Biochemist: The target is the KINB signaling pathway activation protein from Bacillaceae.

Target sequence: MNVITNFREKRRAKQITFEKSLLKELKILQLKSQLKDSFSYFIDADTHQRKAREDYCFELAVETYLLGARYSRFGFYGEPIESVKKRSAKETEWLAYLFYSSVFGRRDDIQTEPFNQCKSFLHNWWLDGYVKGERRHRLRLSK

Starting binder: SERRRRLEDQLEVTSPAYRRVLNFTQDVIALGLEEGPNGEENAEFIAFAARAAVKIESLEAALA

Predicted complex (target, then binder):
Amino acid sequence: MNVITNFREKRRAKQITFEKSLLKELKILQLKSQLKDSFSYFIDADTHQRKAREDYCFELAVETYLLGARYSRFGFYGEPIESVKKRSAKETEWLAYLFYSSVFGRRDDIQTEPFNQCKSFLHNWWLDGYVKGERRHRLRLSK
Amino acid sequence: SERRRRLEDQLEVTSPAYRRVLNFTQDVIALGLEEGPNGEENAEFIAFAARAAVKIESLEAALA
Repeated sequence: MNVITNFREKRRAKQITFEKSLLKELKILQLKSQLKDSFSYFIDADTHQRKAREDYCFELAVETYLLGARYSRFGFYGEPIESVKKRSAKETEWLAYLFYSSVFGRRDDIQTEPFNQCKSFLHNWWLDGYVKGERRHRLRLSK
Repeated sequence: SERRRRLEDQLEVTSPAYRRVLNFTQDVIALGLEEGPNGEENAEFIAFAARAAVKIESLEAALA
């Protein structure tokens, strides 16, 4: 019991440390700027609602970055990146769906090109997290 | 209802994102890293955490 509890606590602490190290490397101002440049125009809302919907998209992009970082361990162990993308596909599709809904406000009639634009944007940040996460694993960083 | 479900979806994303960034910003504040080479980036993380905290309170109030 105590050994299992201590092992779980150590794994959680390592996950938190890993996520902190990845957030240190996230260019969050670049993310914010690119999000505004690519999507702010499409948000049909007043200034306050536009800001709120942009913030939600911003949160989704940060989550997607960390998702790529979390999945990077498979790439570190030799799995091709395209296979690793498929492992996370359900999660990235769900994030893209929420992102699209926040930008365009509708779910009944998902437009293929704008949805692909959302997926491509999130994939770029997934990839940034993946590359940085894979490098972190190679450096054997535990803190 | 659809409105309630949308608010719940937002809370489900916002709360974990806030906790992750908050953990990082606590280190930034404790070590004074706002003044370092990444000061503007770190200030944005602090602002992110502050906005998320307000949003979580608002979403929880709306769902009560």

Structural biologist: All structures and binding effects here are model predictions, so experiments might show something different.

Biochemist: What's the likely effect of the binder edit R51K?

Structural biologist: Likely a large loss in binding. R51, on the binder's second helix, forms a salt bridge with target D55. With lysine, the binder cannot be placed reliably. The charge is unchanged, so arginine's reach or broad hydrogen-bonding tip may matter.

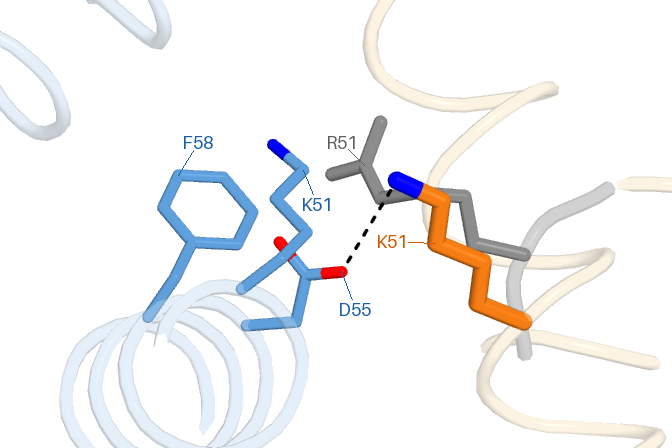
R51K near target K51, D55 and F58, with the old side chain gray, the new one orange and target residues blue. Only one of the repeated predictions is pictured each time, with dashes for its possible hydrogen bonds; the description keeps to bonds found in a majority of the models.

Biochemist: What does Q10L/V13T/R20Y do to affinity?

Structural biologist: It sharply reduces predicted affinity. On the first helix, Q10 touches target Y56, V13 nestles against target Y56, L60 and W94, and R20 pairs with target E19 and E63. The variant has no dependable binding arrangement. Added polarity in a hydrophobic patch and lost salt bridges are both plausible causes.

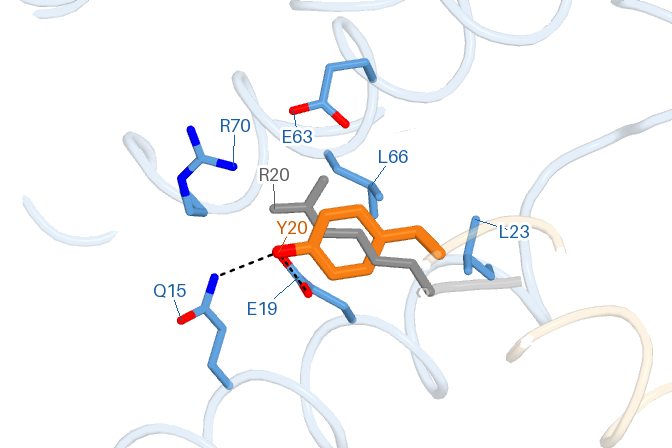
R20Y among target E19, E63, L66 and R70.

Biochemist: Is F45W/F48Q/A49V expected to increase affinity?

Structural biologist: No, a large decrease is expected. On the second helix, F45 meets target L23, L26 and I28, F48 meets target F58 and E59, and A49 has no lasting contact. The edits may spoil this nonpolar fit, but the new complex is uncertain and their effects cannot be separated.

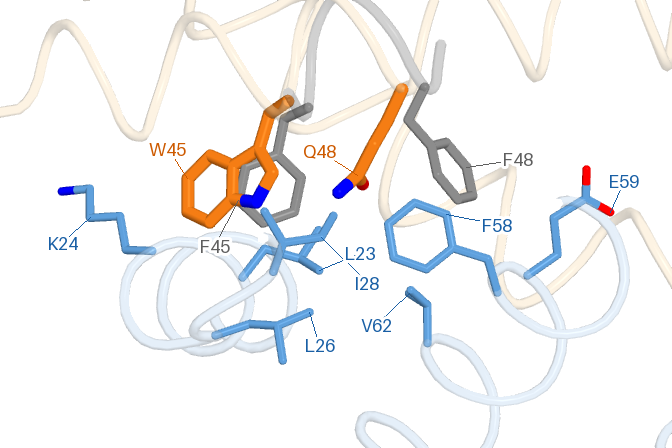
F45W/F48Q overlaid on the earlier design's pose, near target L23, I28 and F58.

Biochemist: Would swapping the incumbent, our best design so far, for the K55M variant improve binding?

Structural biologist: No, it's a major predicted setback. K55, on the second helix, makes a salt bridge to target E59. Methionine is similarly long but uncharged, and no convincing complex emerges, suggesting that the charge pair matters.

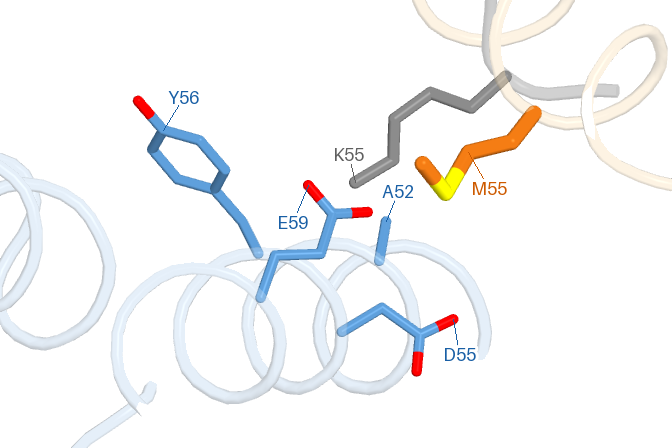
K55M superimposed on the earlier pose, beside target D55, Y56 and E59.

Biochemist: What is F48R likely to do?

Structural biologist: Likely weaken binding greatly. It replaces the ring lying against target F58 and E59, and the binder's position becomes unclear. Although that glutamate could attract arginine, the site seems to prefer a nonpolar surface.

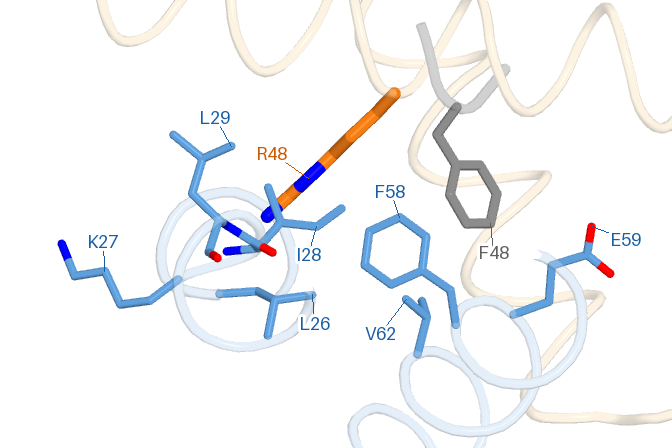
F48R laid onto the earlier pose, near target F58, E59 and V62.

Biochemist: How does E44V affect affinity?

Structural biologist: Computed affinity falls steeply. E44, on the second helix, rests against target I28 and L29 and pairs with target K32. The variant finds no clear placement. Valine might suit the hydrophobic neighbors, but it is shorter and cannot form the salt bridge.

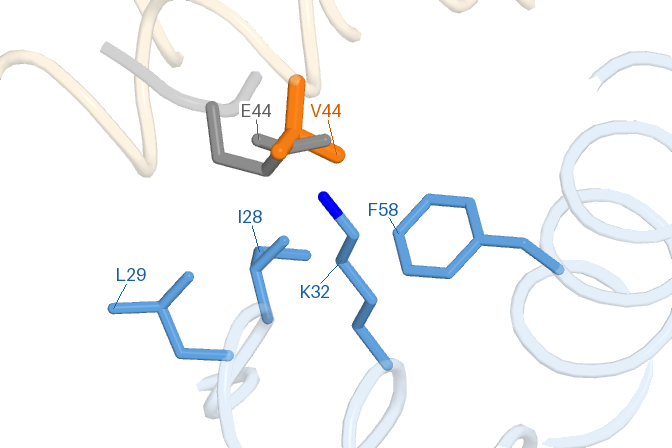
E44V beside target I28, L29 and K32.

Biochemist: Should we expect E40R to increase affinity?

Structural biologist: No, expect a large drop. E40, early in the second helix, only grazes target L29, yet the arginine variant has no trustworthy docking. The contacts don't explain this.

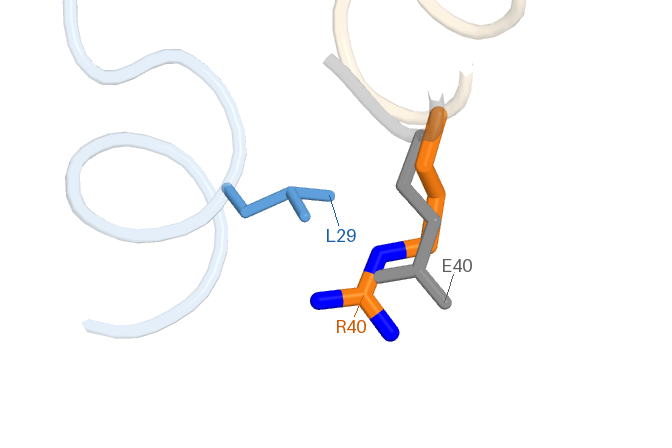
E40R next to target L29.

Biochemist: Would the L33G design improve on the incumbent?

Structural biologist: No, it's predicted to bind far worse. L33 sits in the binder's loop without a persistent target contact. Glycine leaves the complex poorly defined, perhaps by loosening the link between the helices.

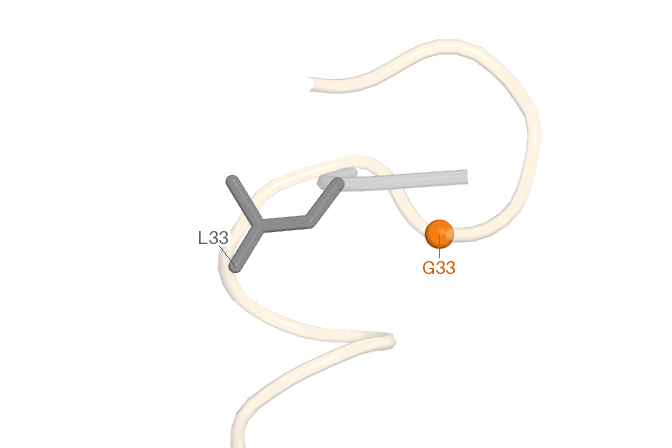
L33G overlaid on the earlier pose, with no target residue close enough to draw.

Biochemist: What's the likely effect of N23D/E41M/F45M?

Structural biologist: Likely a large loss in binding. N23, on the first helix, brushes target I16 and K20. E41, on the second, hydrogen-bonds to the backbone of target I28 and L29, beside the patch covered by binder F45. The variant's placement is unreliable. Methionines would give up those bonds and the aromatic ring, though no single edit can be blamed.

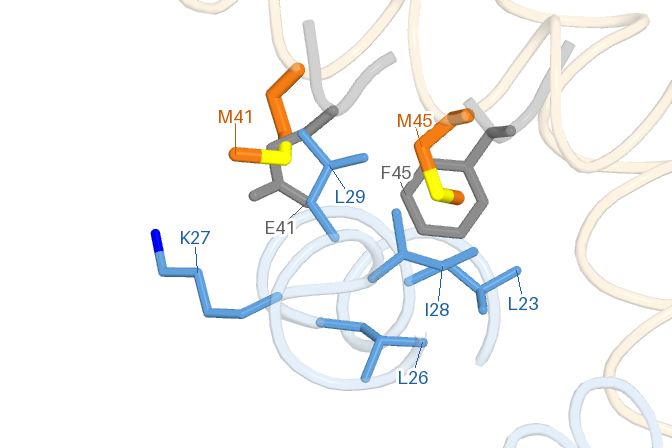
E41M/F45M superimposed on the earlier pose, near target L23, I28 and L29.

Biochemist: What does A52M do to affinity?

Structural biologist: It greatly raises predicted affinity, and this design replaces the start as incumbent. A52, on the second helix, has no consistent contact, whereas methionine reaches target E59, plausibly filling spare space along its side chain. Elsewhere, binder E2 gains a salt bridge to target R106, and binder N23 and E41 settle against target K20 and I28, respectively.

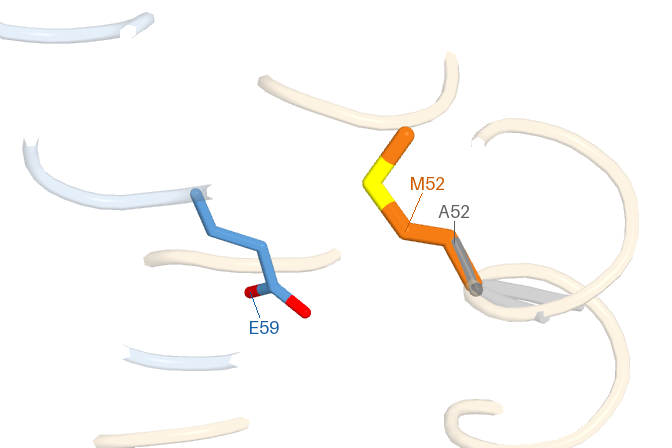
A52M beside target E59.

Biochemist: Is adding F48W expected to increase affinity?

Structural biologist: No, a decrease is expected, so F48 stays. Tryptophan keeps the contacts with target F58 and E59 and adds I28 and V62. However, binder E2 loses its bridge to target R106, and binder A17 loses its packing against target E63. The larger ring may nudge the whole binder, costing more than it gains locally.

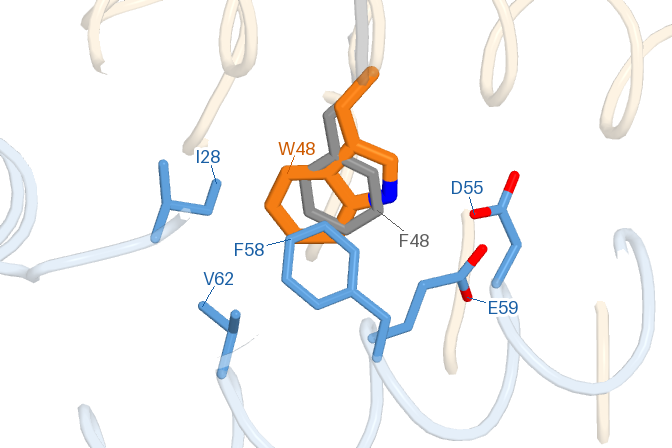
F48W among target I28, F58, E59 and V62.

Biochemist: Would swapping the incumbent for its R20H variant help?

Structural biologist: Yes, predicted binding improves, and the edit is carried forward. Arginine's salt bridges to target E19 and E63 become hydrogen bonds from histidine, which also leans on target L66. Binder E12 gains contact with target W94. A compact polar ring may fit better here while still satisfying the glutamates.

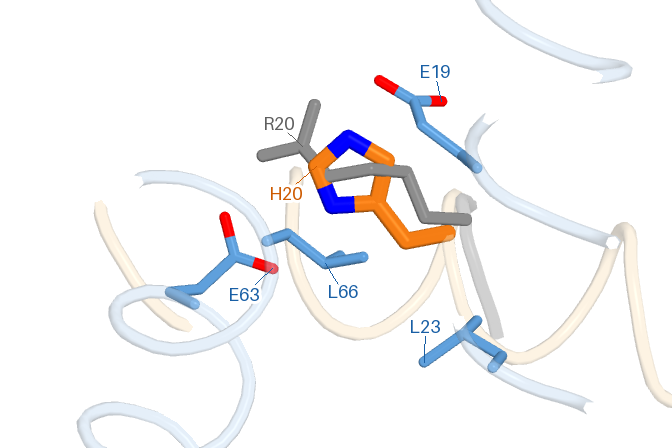
R20H near target E19, E63 and L66.

Biochemist: What's likely to happen with P16S/E41Q/A43R?

Structural biologist: Likely a gain in binding, making this the incumbent. P16, on the first helix, hardly reaches target E63, while serine hydrogen-bonds to it and may also ease helix strain. Q41 keeps glutamate's bonds to the target backbone and fits against target I28. Position 43, on the second helix, has no stable contact either way. This comparison can't apportion the credit.

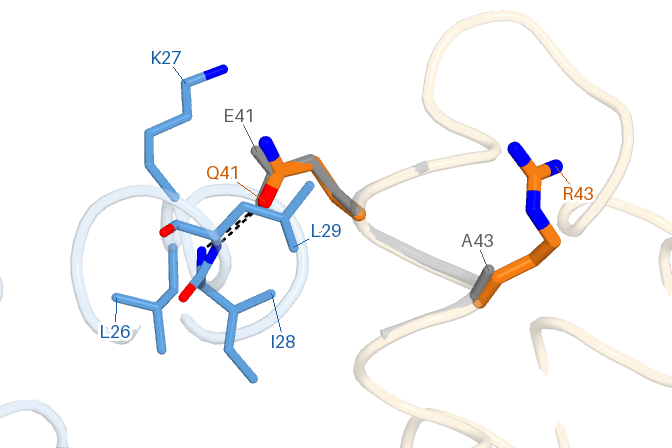
E41Q/A43R with target K27, I28 and L29.

Biochemist: What does Q10H/A17Y/R51L do to affinity?

Structural biologist: It reduces modelled affinity severely. In the incumbent, Q10 touches target Y56, A17 lies against target E59 and E63, and R51 pairs with target D55. The variant has no credible bound position. Tyrosine may crowd alanine's space, and leucine cannot make the salt bridge, but neither effect is isolated.

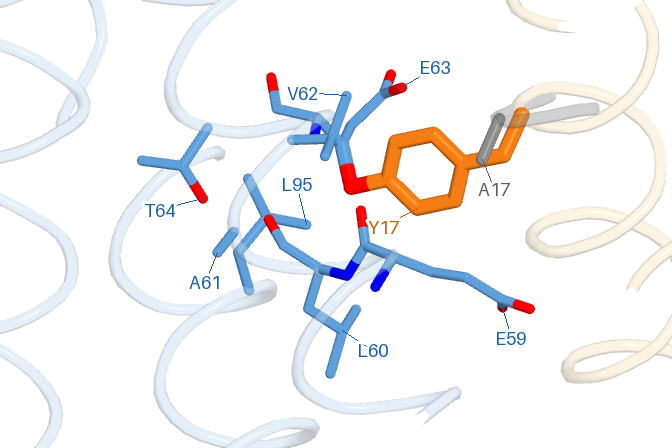
A17Y near target E59, L60 and E63.

Biochemist: Is R19K expected to increase affinity?

Structural biologist: No real change is expected, and R19 stays. Neither side chain holds a target contact at this first-helix position, which may be why lysine is tolerated here, unlike at binder position 51.

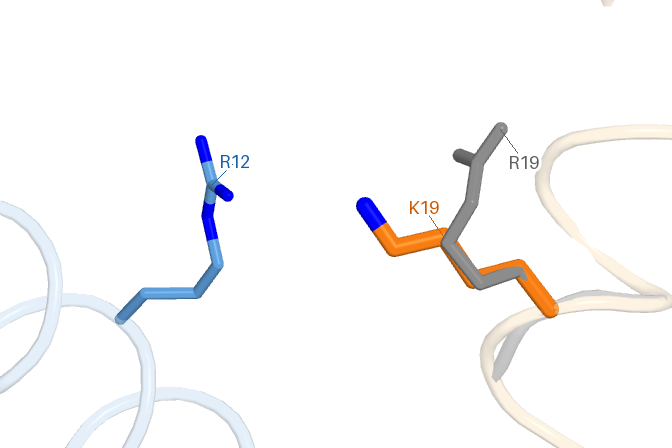
R19K with target R12.

Biochemist: Would the Q41E variant improve on the incumbent?

Structural biologist: No, it's a lateral move in predicted binding, so Q41 stays. Both residues touch target K27, I28 and L29 and make the same backbone hydrogen bonds, so charge seems unimportant here. The earlier combined gain therefore probably owes more to P16S, A43R or both.

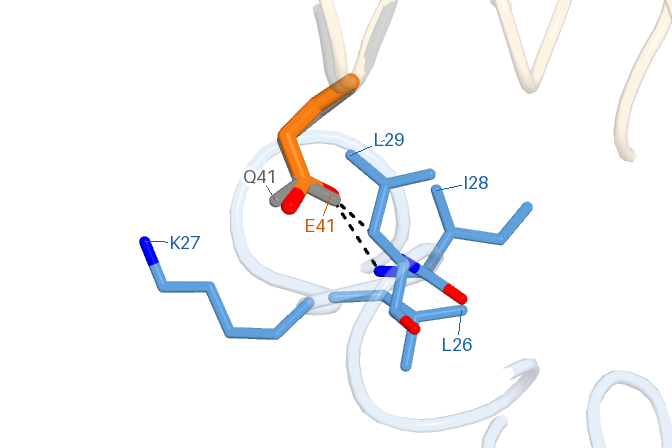
Q41E beside target K27, I28 and L29.

Biochemist: Which design ranks best overall?

Structural biologist: The one carrying P16S/R20H/E41Q/A43R/A52M. It is predicted to bind far better than the start, and its interface is modelled with confidence.

Final sequence: SERRRRLEDQLEVTSSAYRHVLNFTQDVIALGLEEGPNGEQNREFIAFAARMAVKIESLEAALA

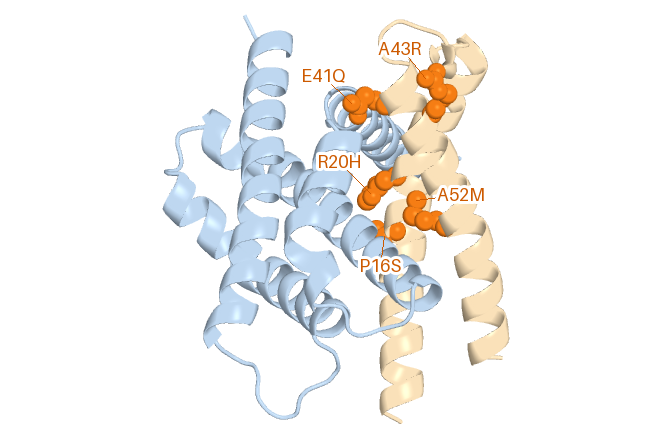
The final complex, with the target pale blue, the binder pale orange and side chains that differ from the start as orange spheres.

Biochemist: What does this target want from a binder?

Structural biologist: On the binder's second helix, the predictions favor phenylalanines at 45 and 48 against the surface running from target L23 and I28 to F58, plus methionine at 52 against target E59. Around these, they favor binder E44, R51 and K55 paired with target K32, D55 and E59, respectively, and glutamine or glutamate at 41 to hold the target backbone.

On the first helix, they favor histidine at 20, between target E19, E63 and L66. A nonpolar residue at 13, a small hydrogen-bonding one at 16 and alanine at 17 also look suitable, though that evidence comes from combined edits.

They argue against disturbing the second helix's salt bridges, even with lysine at 51, and against arginine or tryptophan at 48. They also disfavor glycine at 33 and arginine at 40, so a position with little target contact is not automatically free to change.